Q: What are the target and the starting design, and how do they fit together?

Target, a DUF7740 domain-containing protein from Moabitevirus: MSVPSANGTSMDELRCFMDVLMTIAISYKIHNGNPGKVMATAMLVLQRVPYDYPKEVCKAVINDPKNTLAIVNTITMSHFKRPIIIPSERDLKRG

Starting minibinder, 83 residues: SNYKGLSKKEKLELKLEALDVHLENMKKLRQGHEEEVQKAVEKAGGKPSPKLDRRIEKLEEKVFRKKVKEYRKFERKVSKIDQ

Structure prediction before any mutation:
């Protein structure tokens, strides 16, 4: 998987990108990694998102839906220096 | 309400409209979260600390639960259209 670049780097594109990543991550979590469910969500997002970079993220997920969290985490670490934190994985720690 | 008489293209358009609402709601949740984080940072005087980190983490957990609720509403709409 190549890492998509954030060409056309307006704050609106970055914010849309975060909302898309979160939607895909939540879909993956809720469906316990079911690749068909995640692919269906990514295909809808692909048809509506107005920016090229979020579209490339959706295409990457569609091509390899079982690896959705790895794709999302690679992208968020590459561009935002922060992973998306999914709280259900925190039950081993107290804040 | 009655989706059985619609073509696949018509169902897709309804699902895309539901997605538009969903992404707008996700945006509102993100903007509200950004405001909450800014307020917490201002209260701490802009100084990083373990206590500020813990408060930001709690705020992220809170907004994440709201985003999950929002996603479930979206998914229920899509599932009804696909019946």

A: The binder presents two helices. On the first, L16 and L19 lie against target L44 and R48, while D20 and R30 form salt bridges with target R48 and D19, respectively. On the second, F64, V68 and Y71 gather around target I26. All structures and binding changes here are computed predictions, not measurements.

Q: The starting design is the first baseline. What happens with the binder mutations L23Y and Y71L?

A: L23 only grazes target D19 and T23, whereas Y71 rests on target T23, I26, S27 and I30 and hydrogen-bonds to S27 and T41. The modelled interface deteriorates sharply. Y23 meets target D19, but L71 keeps only T23 and I26. Losing the broad ring and its hydrogen bonds is the likely cause, though Y23 may contribute.

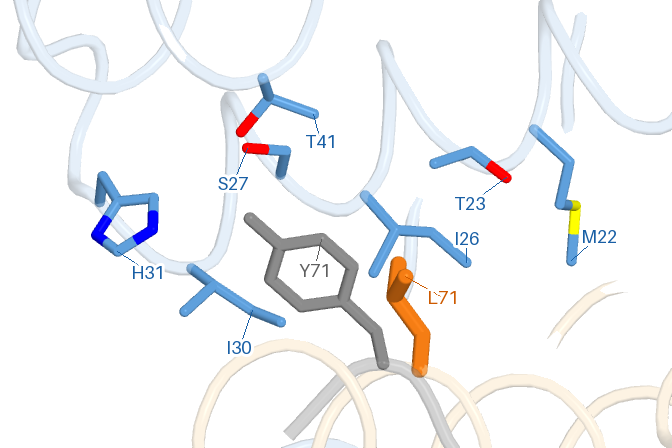
Y71L, with the old side chain gray, the new one orange, and target residues including T23, I26, S27 and T41 blue. Here and below, any dashes link polar atoms that lie close in one sampled model; the description keeps to bonds found in a majority of the models.

Q: What about L12Y with E60Q?

A: L12 touches target Q47, and E60 forms a salt bridge with target R82. The pair is predicted to be tolerated, leaving the baseline unchanged. Y12 adds target L44, while Q60 has no lasting partner, suggesting that the salt bridge is dispensable.

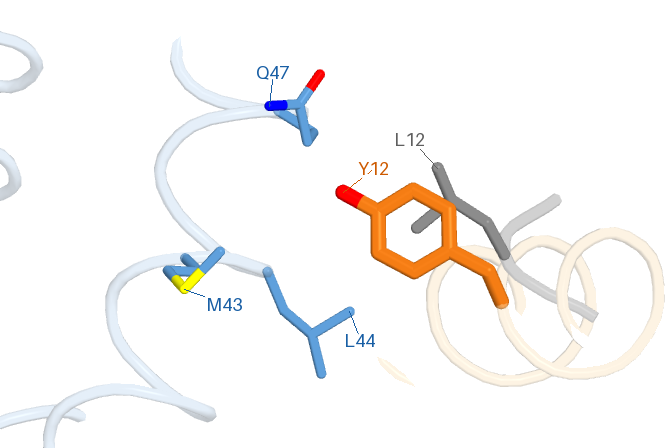
L12Y beside target M43, L44 and Q47.

Q: And F64M alone?

A: F64 sits between the target's helical M22 and I26 and its loop residues I86 and P87. The mutation is expected to enhance affinity, and this candidate becomes the baseline. M64 gives up I26 but adds target I85 and D91, and binder V68 reaches target P87. Flexible methionine may follow the loop better than a rigid ring.

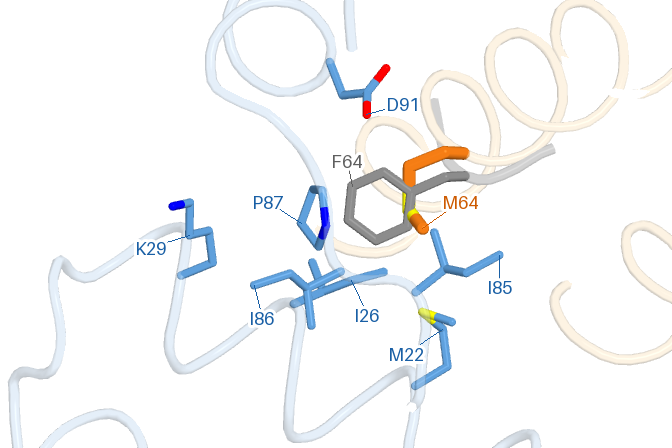
F64M among target M22, I26, I85, P87 and D91.

Q: What does M64F do alongside R72K?

A: M64 spans target M22, the loop and D91; R72 touches target I30 and hydrogen-bonds to the backbone of L92 and G95. This candidate is a poorer predicted binder. F64 loses I85 and D91 despite adding I26 and L92, and K72 keeps only I30. Undoing the methionine gain probably hurts, and the missing backbone bonds may too.

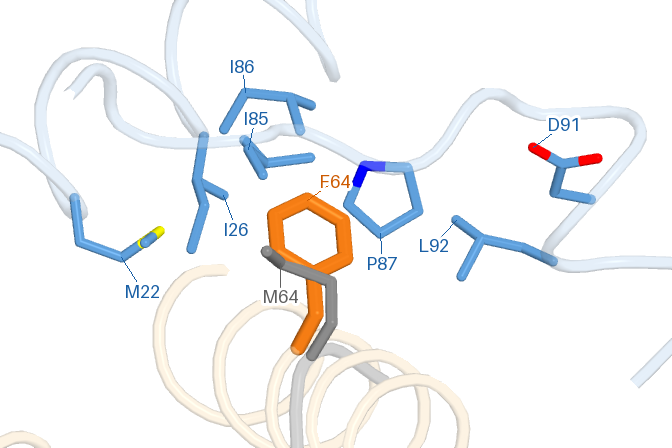
M64F near target M22, I26, P87 and L92.

Q: How do V68L and E75Q fare?

A: V68 lies against target P87, L92 and G95, and E75 hydrogen-bonds to target H31. The modelled interface holds steady, so the baseline stays. L68 contacts target I26, I30 and L92, and Q75 rests against H31. Binder M64 loses target I85 and D91, so gains and losses may cancel.

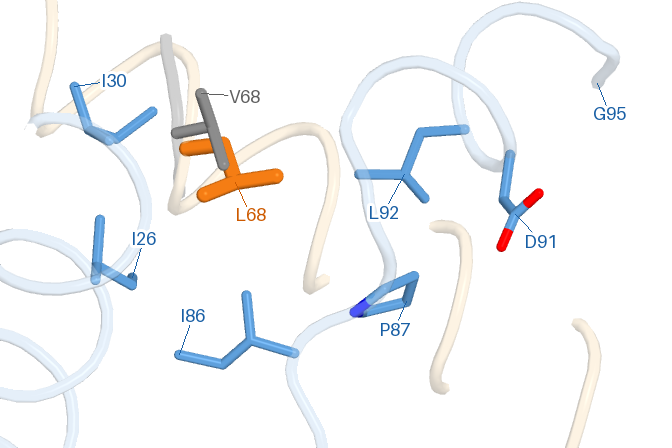
V68L amid target I26, I30, P87 and L92.

Q: What follows from L23I and E61D?

A: L23 skims target D19, T23 and V49, and E61 skims target D91. Together the mutations are predicted to be damaging. Both replacements remain marginal to the interface, so the contacts do not explain the result.

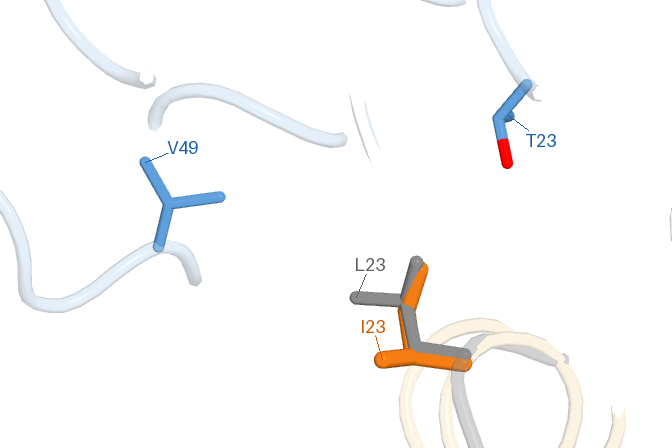
L23I with target T23 and V49.

Q: Suppose L12Y is paired with E60W?

A: L12 contacts target Q47, and E60 now just brushes target I85. The combination is expected to reduce affinity. W60 settles against I85, while Y12 hardly reaches target L44 and Q47. Since L12Y is tolerated in the earlier pairing, bulky tryptophan is the likelier culprit, though the baseline differs.

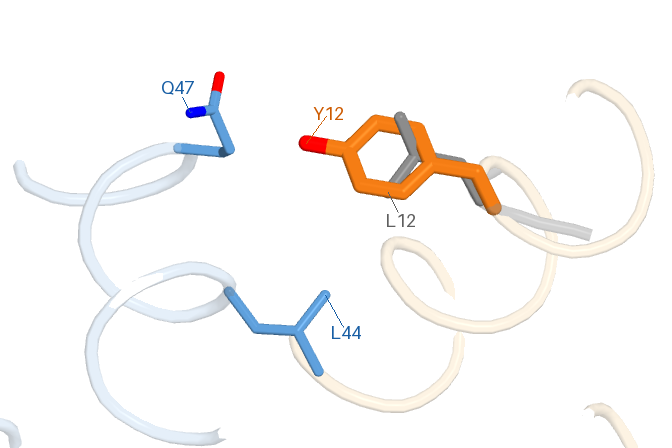
L12Y next to target L44 and Q47.

Q: What about L19M with S79D?

A: L19, on the first helix, nestles against target L44, V45 and R48; S79, on the second, has no regular partner. The modelled interface improves, and both mutations enter the baseline. M19 keeps the same neighbours, D79 stays unengaged, and binder F74 gains target L44. Methionine may fit this patch more easily, but an effect of the added negative charge cannot be excluded.

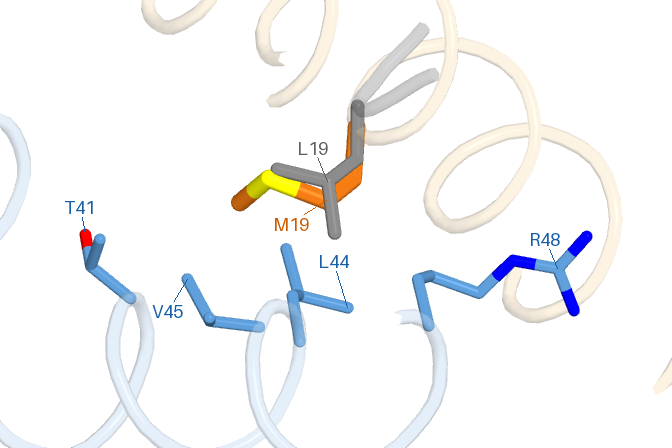
L19M facing target T41, L44, V45 and R48.

Q: And R30G with E60V?

A: R30 forms a salt bridge with target D19 but also presses against the like-charged R15; E60 grazes target I85. Predicted binding is about the same, and neither mutation is kept. G30 loses contact, V60 stays peripheral, and binder E34 pairs with target R15. That new bridge and reduced repulsion may offset the loss.

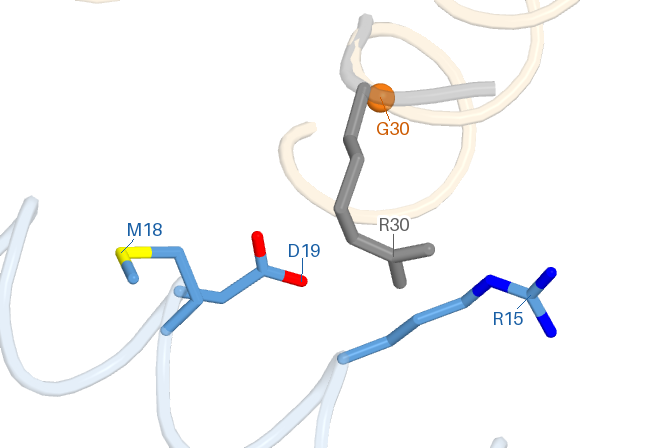
R30G near target R15, M18 and D19.

Q: What happens with Y71F and E75H?

A: Y71 hydrogen-bonds to target S27 and T41, and E75 to target H31. The mutations are predicted to be tolerated, without displacing the baseline. F71 loses its hydrogen bonds but retains the ring's packing and also lies against H31 and T41, while H75 bonds to H31. Set beside the leucine candidate, this suggests that the ring matters more than its hydroxyl.

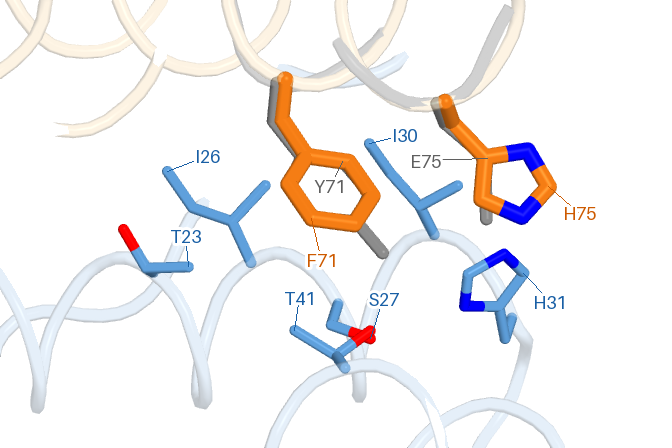
Y71F and E75H along target I26, S27, I30, H31 and T41.

Q: How about H22F with V68A?

A: H22 touches and hydrogen-bonds to target T23; V68 contacts target P87, L92 and G95. Expected affinity hardly changes, and the baseline stands. F22 still covers T23, while little A68 makes only glancing contacts. Gains elsewhere, including a hydrogen bond from binder Y71 to target H31, may compensate.

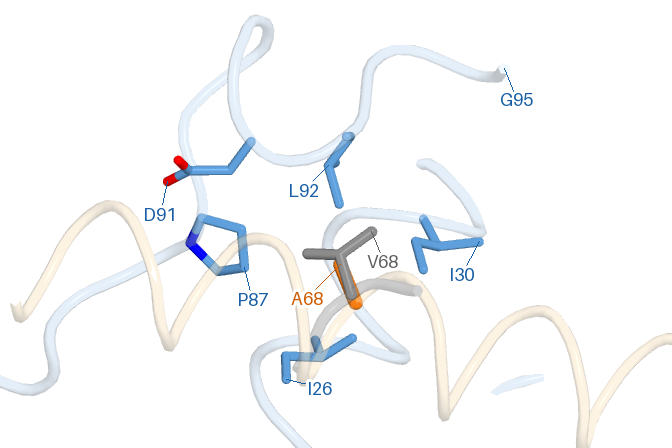
V68A among target I26, I30, P87, L92 and G95.

Q: And H22L with L23Q?

A: H22 has its bond to target T23, while L23 sits loosely near target D19, T23, R48 and V49. This is a comparable predicted binder and is not carried forward. L22 scarcely reaches T23, but Q23 and binder D20 gain packing against target R48. The histidine's hydrogen bond again appears replaceable.

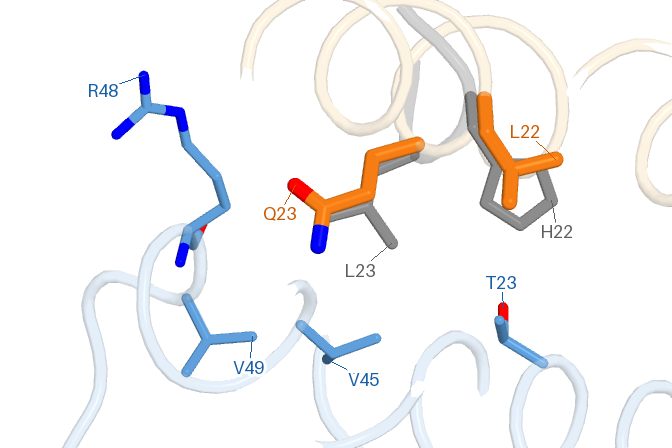
L23Q and H22L beside target T23, V45, R48 and V49.

Q: What do M19V and R65Q do?

A: M19 contacts target L44, V45 and R48; R65 touches target D91 and the similarly positive R94. The pair is predicted to be advantageous and joins the baseline. V19 keeps the same partners, and binder V78 replaces K15 and F74 against target L44. Q65 retains both neighbours and hydrogen-bonds to D91. Relief of charge repulsion is a plausible reason, although compact valine may also help.

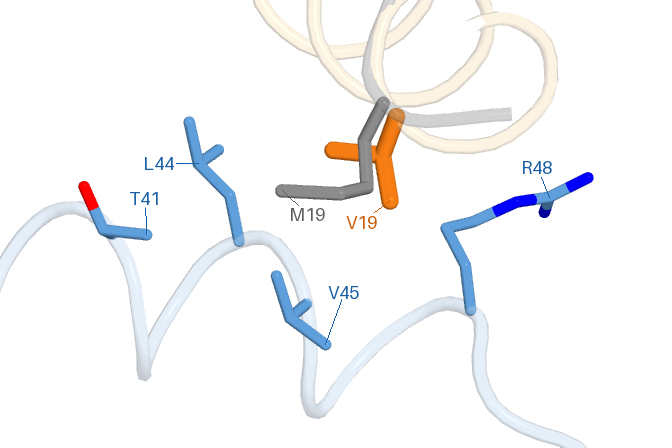
M19V against target T41, L44, V45 and R48.

Q: What about V19L with M64S?

A: V19 occupies the patch around target V45, and M64 now touches target M22, I26, I85, P87 and D91. The modelled interface deteriorates. L19 keeps valine's partners, but S64 holds only P87 and D91. Small, polar serine probably leaves the hydrophobic surface poorly covered, though the return to leucine could share the blame.

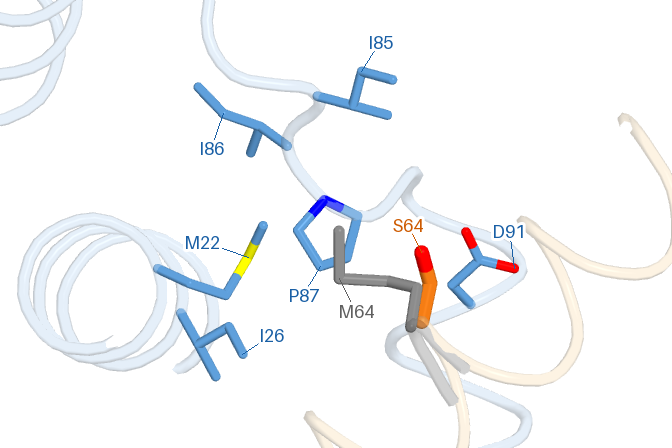
M64S with target M22, I26, I85, P87 and D91.

Q: And L16R with M64Y?

A: L16 leans on target L44, Q47 and R48, while M64 links the target's helix and loop. These mutations are expected to reduce affinity greatly. R16 hydrogen-bonds to Q47 and touches R48 but loses L44. Y64 keeps only target M22 and I26, and binder Q65 loses target D91 and R94. Disturbing both hydrophobic patches at once may explain the size of the drop.

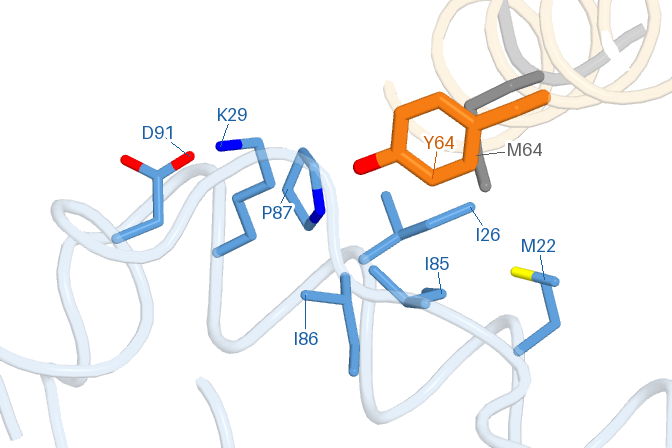
M64Y near target M22, I26, I85, P87 and D91.

Q: What does L12V do by itself?

A: By now L12 only brushes target L44 and Q47. The mutation is predicted to be tolerated, and the baseline remains. V12 makes no stable contact, and binder L16 loses target L44. Position 12 seems to lie at the rim, where side-chain size matters little.

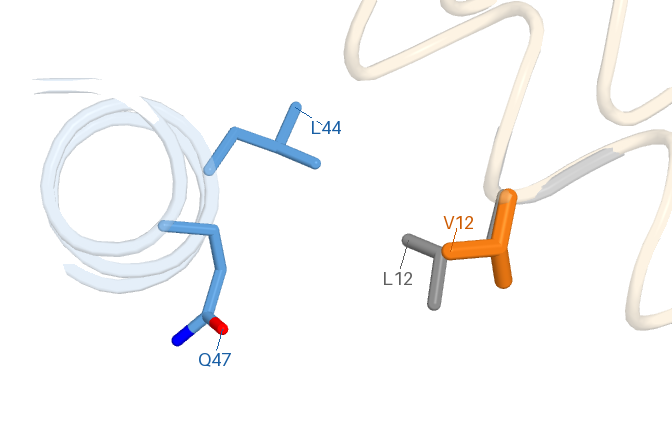
L12V beside target L44 and Q47.

Q: How does V68Y combine with Y71F?

A: V68 meets target P87, L92 and G95; Y71 covers the helix around target I26 and bonds to S27 and T41. The candidate is a poorer predicted binder. Y68 spreads over target I26, K29, I30, S88, E89 and L92 and bonds to the P87 backbone. However, F71 lacks its hydrogen bonds, binder M64 loses target I85 and D91, and binder Q65 loses its bond to D91. With Y71F tolerated in another pairing, the large Y68 probably unsettles its neighbours.

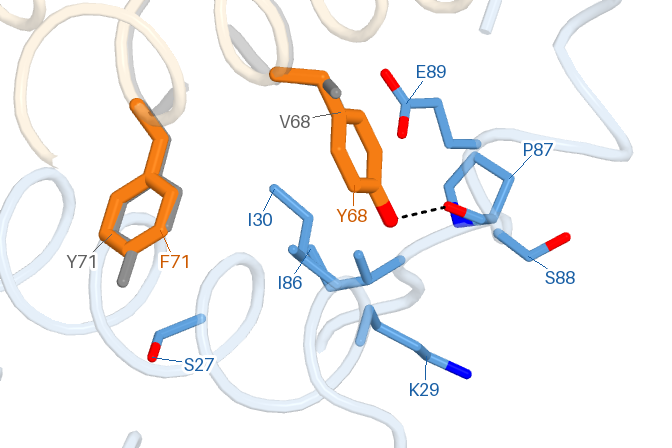
V68Y and Y71F near target S27, K29, I30, P87, S88 and E89.

Q: And R30D?

A: R30 bridges to target D19 while lying against the positive R15. The modelled interface is about as good, and the baseline is retained. D30 faces a like charge in D19, but binder E34 pairs with target R15, as it does with glycine here. One balance of attraction and repulsion seems to replace another.

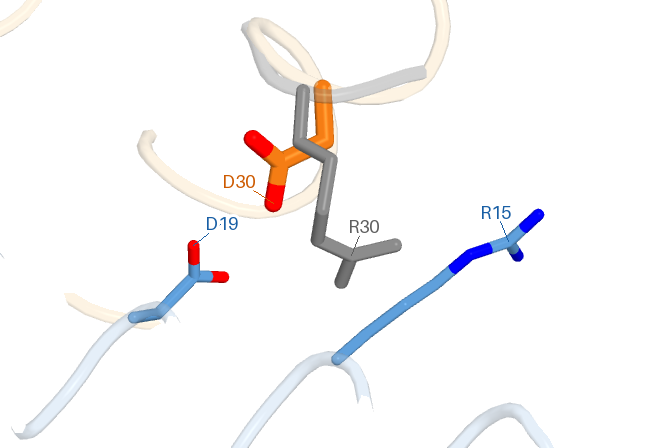
R30D with target R15 and D19.

Q: Which candidate comes out best overall?

A: The one carrying L19V, F64M, R65Q and S79D relative to the start. It is a far better predicted binder, with a confidently modelled interface.

Its sequence: SNYKGLSKKEKLELKLEAVDVHLENMKKLRQGHEEEVQKAVEKAGGKPSPKLDRRIEKLEEKVMQKKVKEYRKFERKVDKIDQ

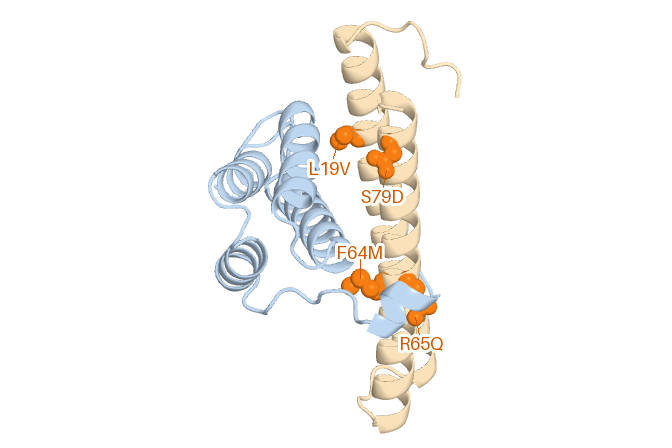
The whole final complex, with the target pale blue, the binder pale orange, and side chains that differ from the start as orange spheres.

Q: What does this target want from a binder?

A: The predictions favor well-fitted hydrophobic side chains on both binder helices. On the first, L16 and V19 cover the patch around target L44 and R48. On the second, flexible M64 reaches from target M22 to the I85–P87 loop, the only gain traced to a single mutation. An aromatic ring at binder position 71, tyrosine or phenylalanine, suits the target helix from T23 to I30. Neutral, polar Q65 appears to suit target D91 and R94, though its effect is not separated from that of V19, and binder R72 holds the nearby target backbone.

Binder positions 12, 22, 30 and 75 look permissive. The predictions argue against rings or serine at 64, tyrosine at 68, leucine at 71, arginine at 16 and tryptophan at 60, although most of that evidence comes from paired mutations. Extra contacts at one position appear to offer little when they cost its neighbours their fit.